The target is bacterial chloramphenicol acetyltransferase, with the sequence: MKQSQETLFSKIDIESWERKEYFLHYYNDVRCTYSVTVNVDITEVYNRVKYQSLRLYPTLIWWIANTVNHFEFLRFNHDEDGNIGYYDEINPSFTFMPPNSEKFYVLWCEYDRSFKAFYDRCVEVMDIFNTSKMFPMLDMPRNCFDISSVPWIEFTSFNLNVFSTGTHLPPIFTTGELIKENGRVKLPFSLQVHHAVCDGYHAGQFFAYLQKFADKASDWMKH

The starting binder is a nanobody, numbered sequentially along its chain: QVQLQESGGGLVQAGGSLRLSCAASGSTSNITVTGWYRQAPGKEREQVAGIESDGSTAYADSVKGRFTISRDNDTVYLQMNSLKPEDTAVYYCAANTPLPGLLGRARLYWGQGTQVTVSS

The predicted pose of the binder on its target:
Amino acid sequence: MKQSQETLFSKIDIESWERKEYFLHYYNDVRCTYSVTVNVDITEVYNRVKYQSLRLYPTLIWWIANTVNHFEFLRFNHDEDGNIGYYDEINPSFTFMPPNSEKFYVLWCEYDRSFKAFYDRCVEVMDIFNTSKMFPMLDMPRNCFDISSVPWIEFTSFNLNVFSTGTHLPPIFTTGELIKENGRVKLPFSLQVHHAVCDGYHAGQFFAYLQKFADKASDWMKH
Amino acid sequence: QVQLQESGGGLVQAGGSLRLSCAASGSTSNITVTGWYRQAPGKEREQVAGIESDGSTAYADSVKGRFTISRDNDTVYLQMNSLKPEDTAVYYCAANTPLPGLLGRARLYWGQGTQVTVSS
């Protein structure tokens, strides 16, 4: 994985880009982000996690990251020089609250197409904080997107209002408290995106793929 | 954006003391955590102490009670008492600052390191 560097960045030639006018409109003129919240049925993921005695959160992180890495429109960013483009692969950055702490930390884990490889690495990263008396100090790569977890809130809508430059292109995910009813386990799931790179059609594709992949949990969580 | 310069290393007999300094310069007002790390030959770099911007401190078990981290403005100190031969390492200062953009991403800056050698 160290061989797969964040520098695998494909610059967009804005002048020849078929999306040029939509991009410039939402990036410069409107500066528009939006959030969509859906209850995703994760029953198969949840059951498999319990059956294999796994942790849910690192499993959810991979599930999200796998879906993100399937879609180019979720991997747009700026390089070090400020050029617009997309990464071939991006890593999940996620919030973590150590036991008996009221402080959140932001961790990250290098993505891997293998669920098991990613899961083992992600658990190791989290366990450093669970057993460590030290403050985490991480050097995060530029090719990241964000996951936040608020497992204490069964939200029906979640919106993150950022009153800065409005140029943050990577997606932002927030997950809520599980809903267990009628034999199903559902997860409140918020997707926040920049309209310059992601339209409602793209958000629909994301959720369709996300749900389809959750239903096939036994396939990607094999021993 | 942030430069870190360590000083205060050297050769000391077991049971002795050293005080390391880490002077920060550049855009230092945003530093959220400063830490001391050490790396012995053939070993991975490990964190031995840290201090947050609010003054909270933390220590590795191997140095707790012997090392004290403190801060005065843009300089972070590591007072090392009761030194043991196993404390021999290159000691690095490190600092996290927020990256521009969203949600708590951090950049890590390193000093060049200072050698501490504890003779038996």

All structures and binding changes here are computed predictions, not measurements.

The first variant carries Asn96Phe in the binder's CDR3, where asparagine rests against target Met137 and hydrogen-bonds to the backbone of Leu138. Against the reference (the best design so far, here the starting one), it is predicted to be a far poorer binder. No reliable binding arrangement emerges. Phenylalanine cannot make the hydrogen bond, and its ring may be too large.

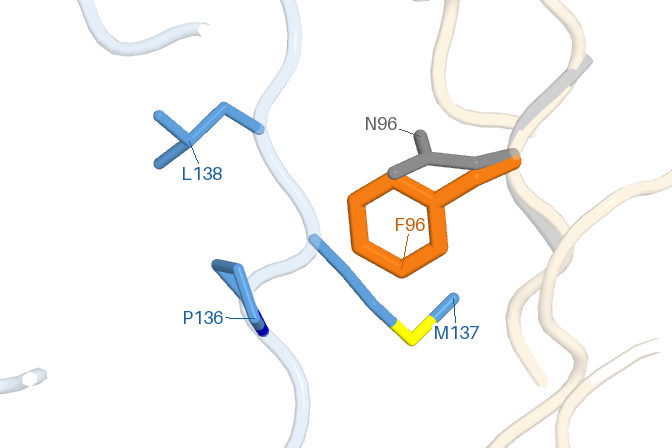
Asn96Phe overlaid on the reference pose near Pro136, Met137 and Leu138, with the old side chain gray, the new one orange and target residues blue. The close-ups each come from a single predicted structure, whose polar contacts are dashed; the description keeps to bonds found in a majority of the models.

Leu103Ile and Arg105Thr come together in CDR3. The leucine touches target Asp146, while the arginine contacts Met140 and Cys144, hydrogen-bonds to the Cys144 backbone and forms a salt bridge with Asp146. Predicted binding deteriorates. The variant cannot be placed with confidence. Both new residues branch close to the backbone and may constrain the loop, but their effects cannot be separated.

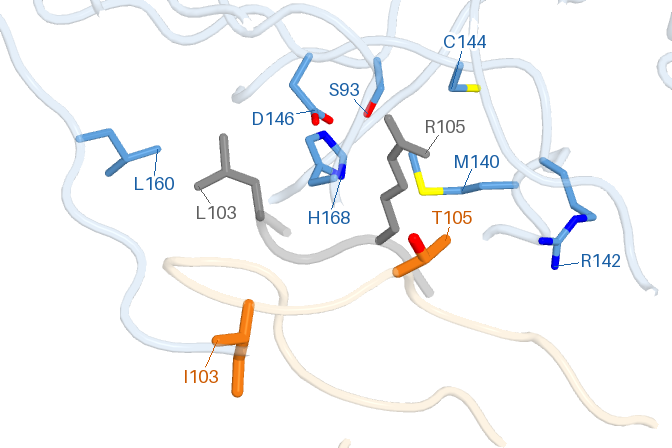
Leu103Ile and Arg105Thr overlaid on the reference pose near Met140, Cys144 and Asp146.

Val33Tyr alters a CDR1 residue lying against target Phe135 and Met137. The binder bearing it is predicted to underperform the reference by a wide margin. Its position on the target becomes uncertain, possibly because a space that suits valine cannot hold a phenol ring.

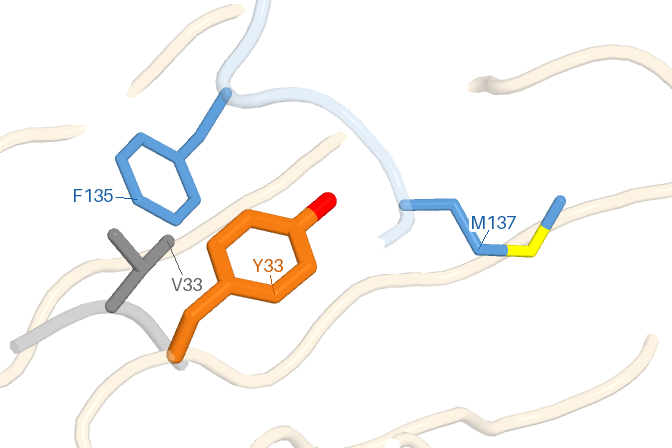
Val33Tyr with target Phe135 and Met137.

Gly104Asn adds a side chain to a CDR3 position that only grazes target Val106. Once it is made, the binder is expected to grip more tightly than the reference. The asparagine merely brushes Met140, but binder Leu102 gains contact with Asp146, and Leu103 with Val162 and His168. The benefit may therefore be indirect, with a less flexible residue settling the loop. This variant becomes the reference.

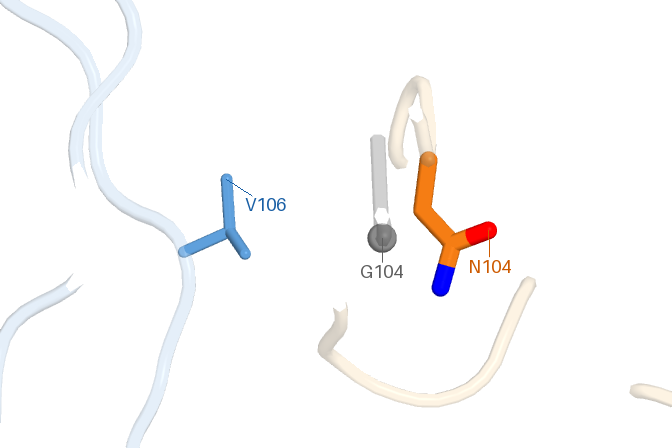
Gly104Asn with target Val106.

Ala58Ser changes a CDR2 residue whose methyl group meets target Met134 and Phe135. The predicted result is worse binding. Serine keeps both contacts, but probably pays a price for bringing a hydroxyl against nonpolar side chains without a hydrogen-bonding partner.

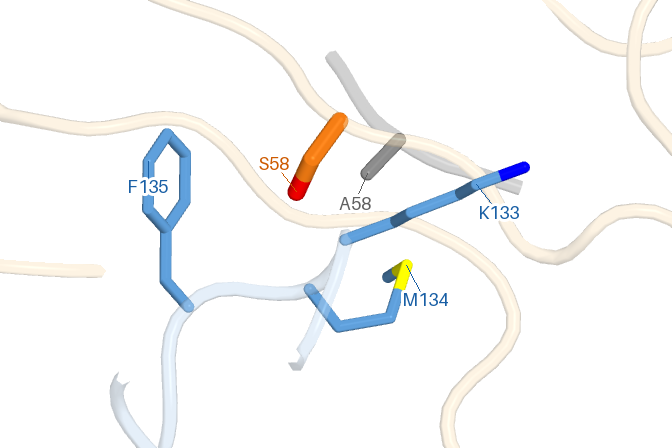
Ala58Ser with target Lys133, Met134 and Phe135.

Ala58Gly removes that same methyl group from beside Met134 and Phe135. Against the reference, it is predicted to leave a poorer binder. Glycine hardly reaches either residue, although binder Ala94 now meets Met137 and Pro100 meets Val106. Together with the serine result, this suggests that a small nonpolar group is valuable here.

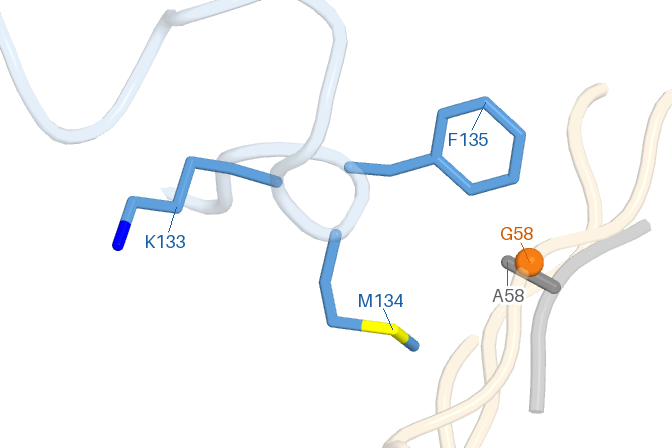
Ala58Gly with target Lys133, Met134 and Phe135.

Leu99Ile and Ala106Thr both fall in CDR3. The leucine has no persistent target contact, while the alanine touches Leu138 and Met140 and shares a backbone hydrogen bond with the latter. Modelled binding improves. Ile99 likewise makes no lasting contact, whereas Thr106 keeps the Met140 bond and adds one to the Leu138 backbone. Binder Gln47 gains a bond to the Phe135 backbone and Asn104 settles on Val106, while the Leu102–Asp146 and Leu103–Val162 contacts and a salt bridge from binder Asp61 to Lys133 disappear. Threonine's extra bond is a plausible cause, though neither replacement is tested alone. Both enter the reference.

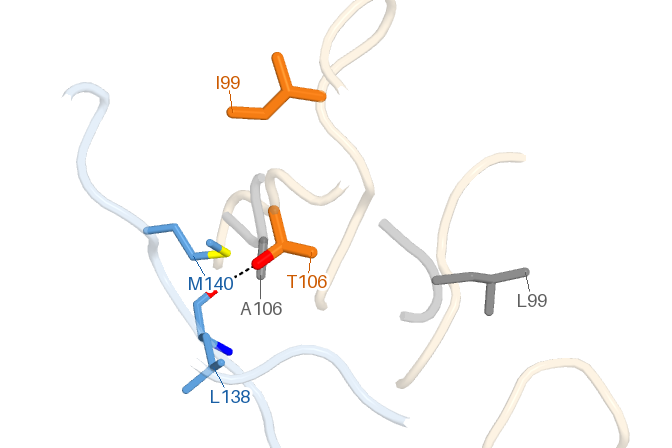
Ala106Thr and Leu99Ile with target Leu138 and Met140.

Ala95Lys and Asn104Tyr enlarge two CDR3 residues, the first skimming target Met137 and the second lying on Val106. The binder bearing them is predicted to fall far short of the reference. Lysine still only skims Met137, and tyrosine reaches Asp146 as well as Val106. These contacts do not explain the loss, which could come from either replacement.

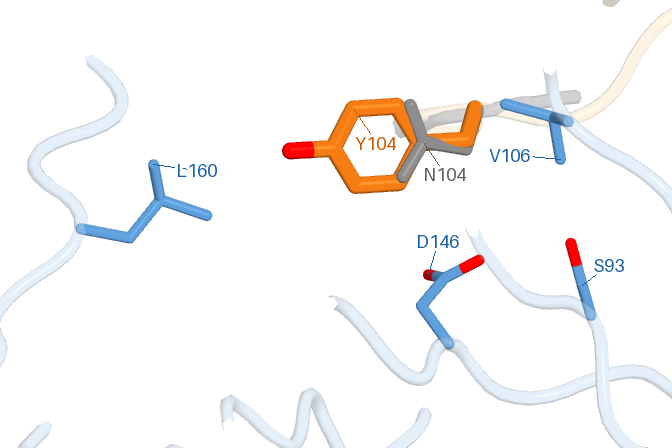
Asn104Tyr with target Ser93, Val106, Asp146 and Leu160.

Gly35Met changes a CDR1 position in faint contact with target Met137. With it, the binder is expected to hold the target more loosely than the reference does. Methionine lies against Met134, Phe135 and Met137, but binder Arg107 loses a salt bridge with Asp139 and approaches the similarly charged Arg142. The added bulk may shift the binder enough to outweigh the new packing.

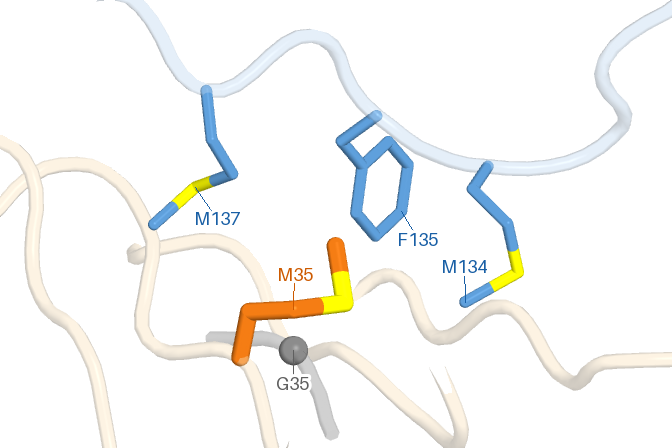
Gly35Met with target Met134, Phe135 and Met137.

Glu52Leu and Ala58Thr are combined in CDR2. The glutamate pairs with target Lys103, hydrogen-bonds to Tyr105 and touches Phe135, while the alanine lies on Met134 and Phe135. Binding is likely worse, by the prediction. Leucine retains only the Phe135 contact; threonine keeps alanine's contacts and bonds to the Lys133 backbone. The Gln47–Phe135 bond and the salt bridge from binder Asp54 to Lys103 vanish, and Arg107 trades Asp139 for Glu80 while nearing Arg142. Leaving Lys103 without its acidic partners may be costly, but threonine could also contribute.

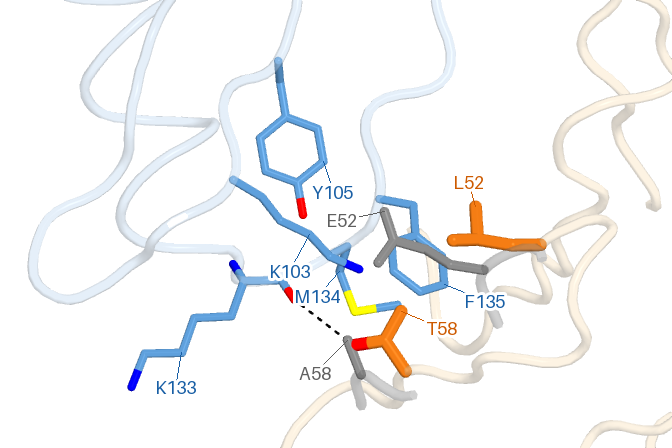
Glu52Leu and Ala58Thr with target Lys103, Tyr105, Lys133, Met134 and Phe135.

Arg105Gly removes the CDR3 side chain that engages target Cys144 and pairs with Asp146. Against the reference, predicted binding is essentially unchanged. Glycine only grazes Met140, and the Asp54–Lys103 and Arg107–Asp139 salt bridges are lost. However, binder Asn104 now hydrogen-bonds to Asp146, Ile99 touches Arg142, and the Pro100 backbone bonds to that same arginine. The loop appears to compensate, and the reference keeps Arg105.

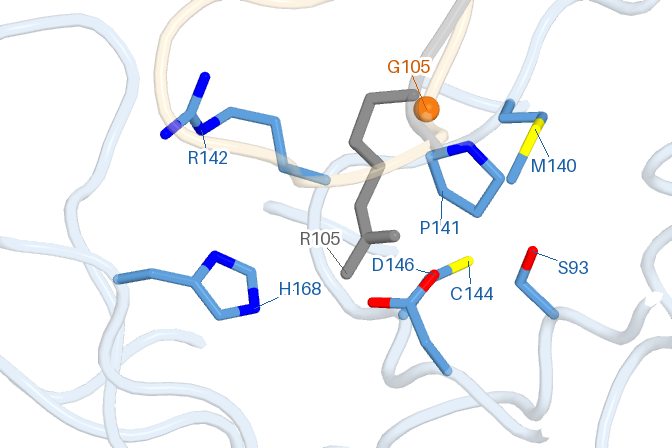
Arg105Gly with target residues including Met140, Arg142, Cys144 and Asp146.

Arg105Met substitutes a long, uncharged side chain for the same partner of Cys144 and Asp146. Computed binding remains comparable, so the reference stands. Methionine nestles against Ser93, Met140 and Cys144, and Asn104 again bonds to Asp146. The salt bridge thus seems dispensable, perhaps because a neighbor can satisfy the aspartate.

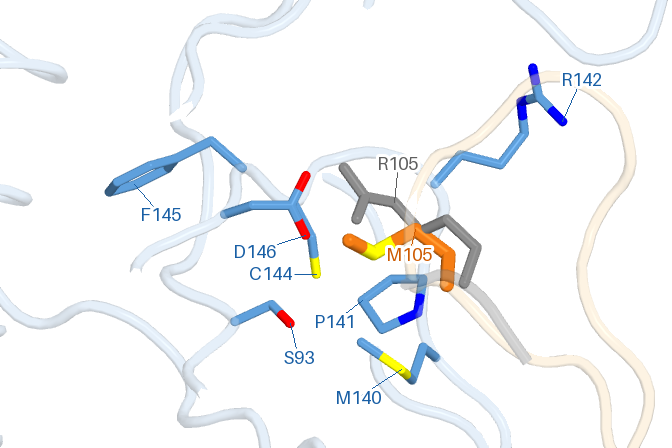
Arg105Met with target residues including Ser93, Met140, Cys144 and Asp146.

Thr106Trp replaces the CDR3 residue bonded to the backbones of target Leu138 and Met140. This variant is predicted to underperform the reference. Tryptophan keeps the Met140 bond and reaches target Val106, but gives up the Leu138 bond. The Gln47–Phe135 bond also goes, and Arg107 leaves Asp139 and nears Arg142. The large ring probably disturbs more than its packing repays.

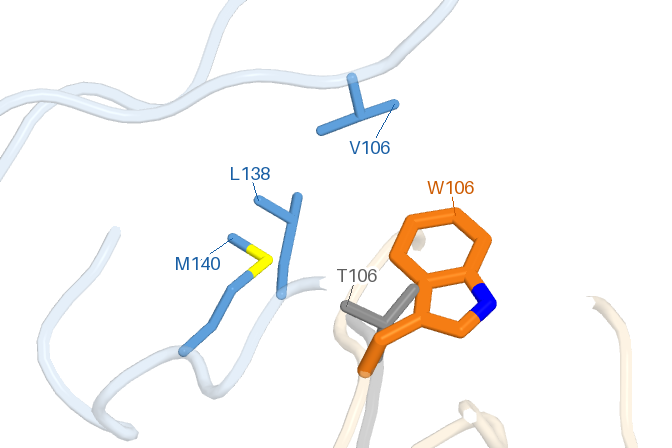
Thr106Trp with target Val106, Leu138 and Met140.

Ser56Trp alters a CDR2 residue just within reach of target Lys103 and Phe135. Once it is made, the binder is expected to grip far more loosely than the reference. Tryptophan lies on Phe135, while Gln47 loses its bond to that residue's backbone and Arg107 nears Arg142. Crowding may be responsible, although these changes do not clearly explain so large a loss.

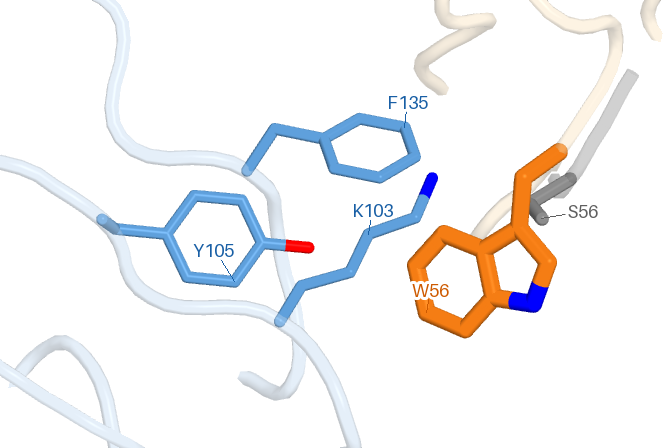
Ser56Trp with target Lys103, Tyr105 and Phe135.

The best design overall carries Leu99Ile, Gly104Asn and Ala106Thr. It is predicted to bind far better than the starting nanobody, with moderate confidence in its modelled interface.

Its sequence is: QVQLQESGGGLVQAGGSLRLSCAASGSTSNITVTGWYRQAPGKEREQVAGIESDGSTAYADSVKGRFTISRDNDTVYLQMNSLKPEDTAVYYCAANTPIPGLLNRTRLYWGQGTQVTVSS

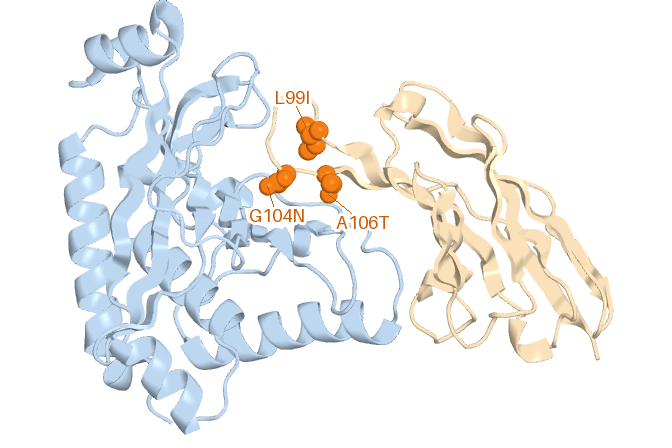
The final complex, with the target pale blue, the binder pale orange and side chains that differ from the start as orange spheres.

The predictions favor a binder fitted closely to the target loop from Met134 to Met140. Its nonpolar Met134, Phe135 and Met137 are covered by binder Val33, Tyr37, Gln47, Ala58 and Leu108, with compact nonpolar side chains preferred at 33 and 58. Its backbone takes hydrogen bonds from Gln47 and from the small polar residues Asn96 and Thr106. Around this core, acidic Glu52 and Asp54 meet target Lys103, Arg107 pairs with Asp139, Leu103 rests on His168 and Ile172, and asparagine is preferred to glycine at 104. Position 105 tolerates arginine, methionine or glycine. The predictions argue against large side chains at binder positions 33, 35, 56, 96 and 106, even when they add contacts, and against serine or glycine at 58.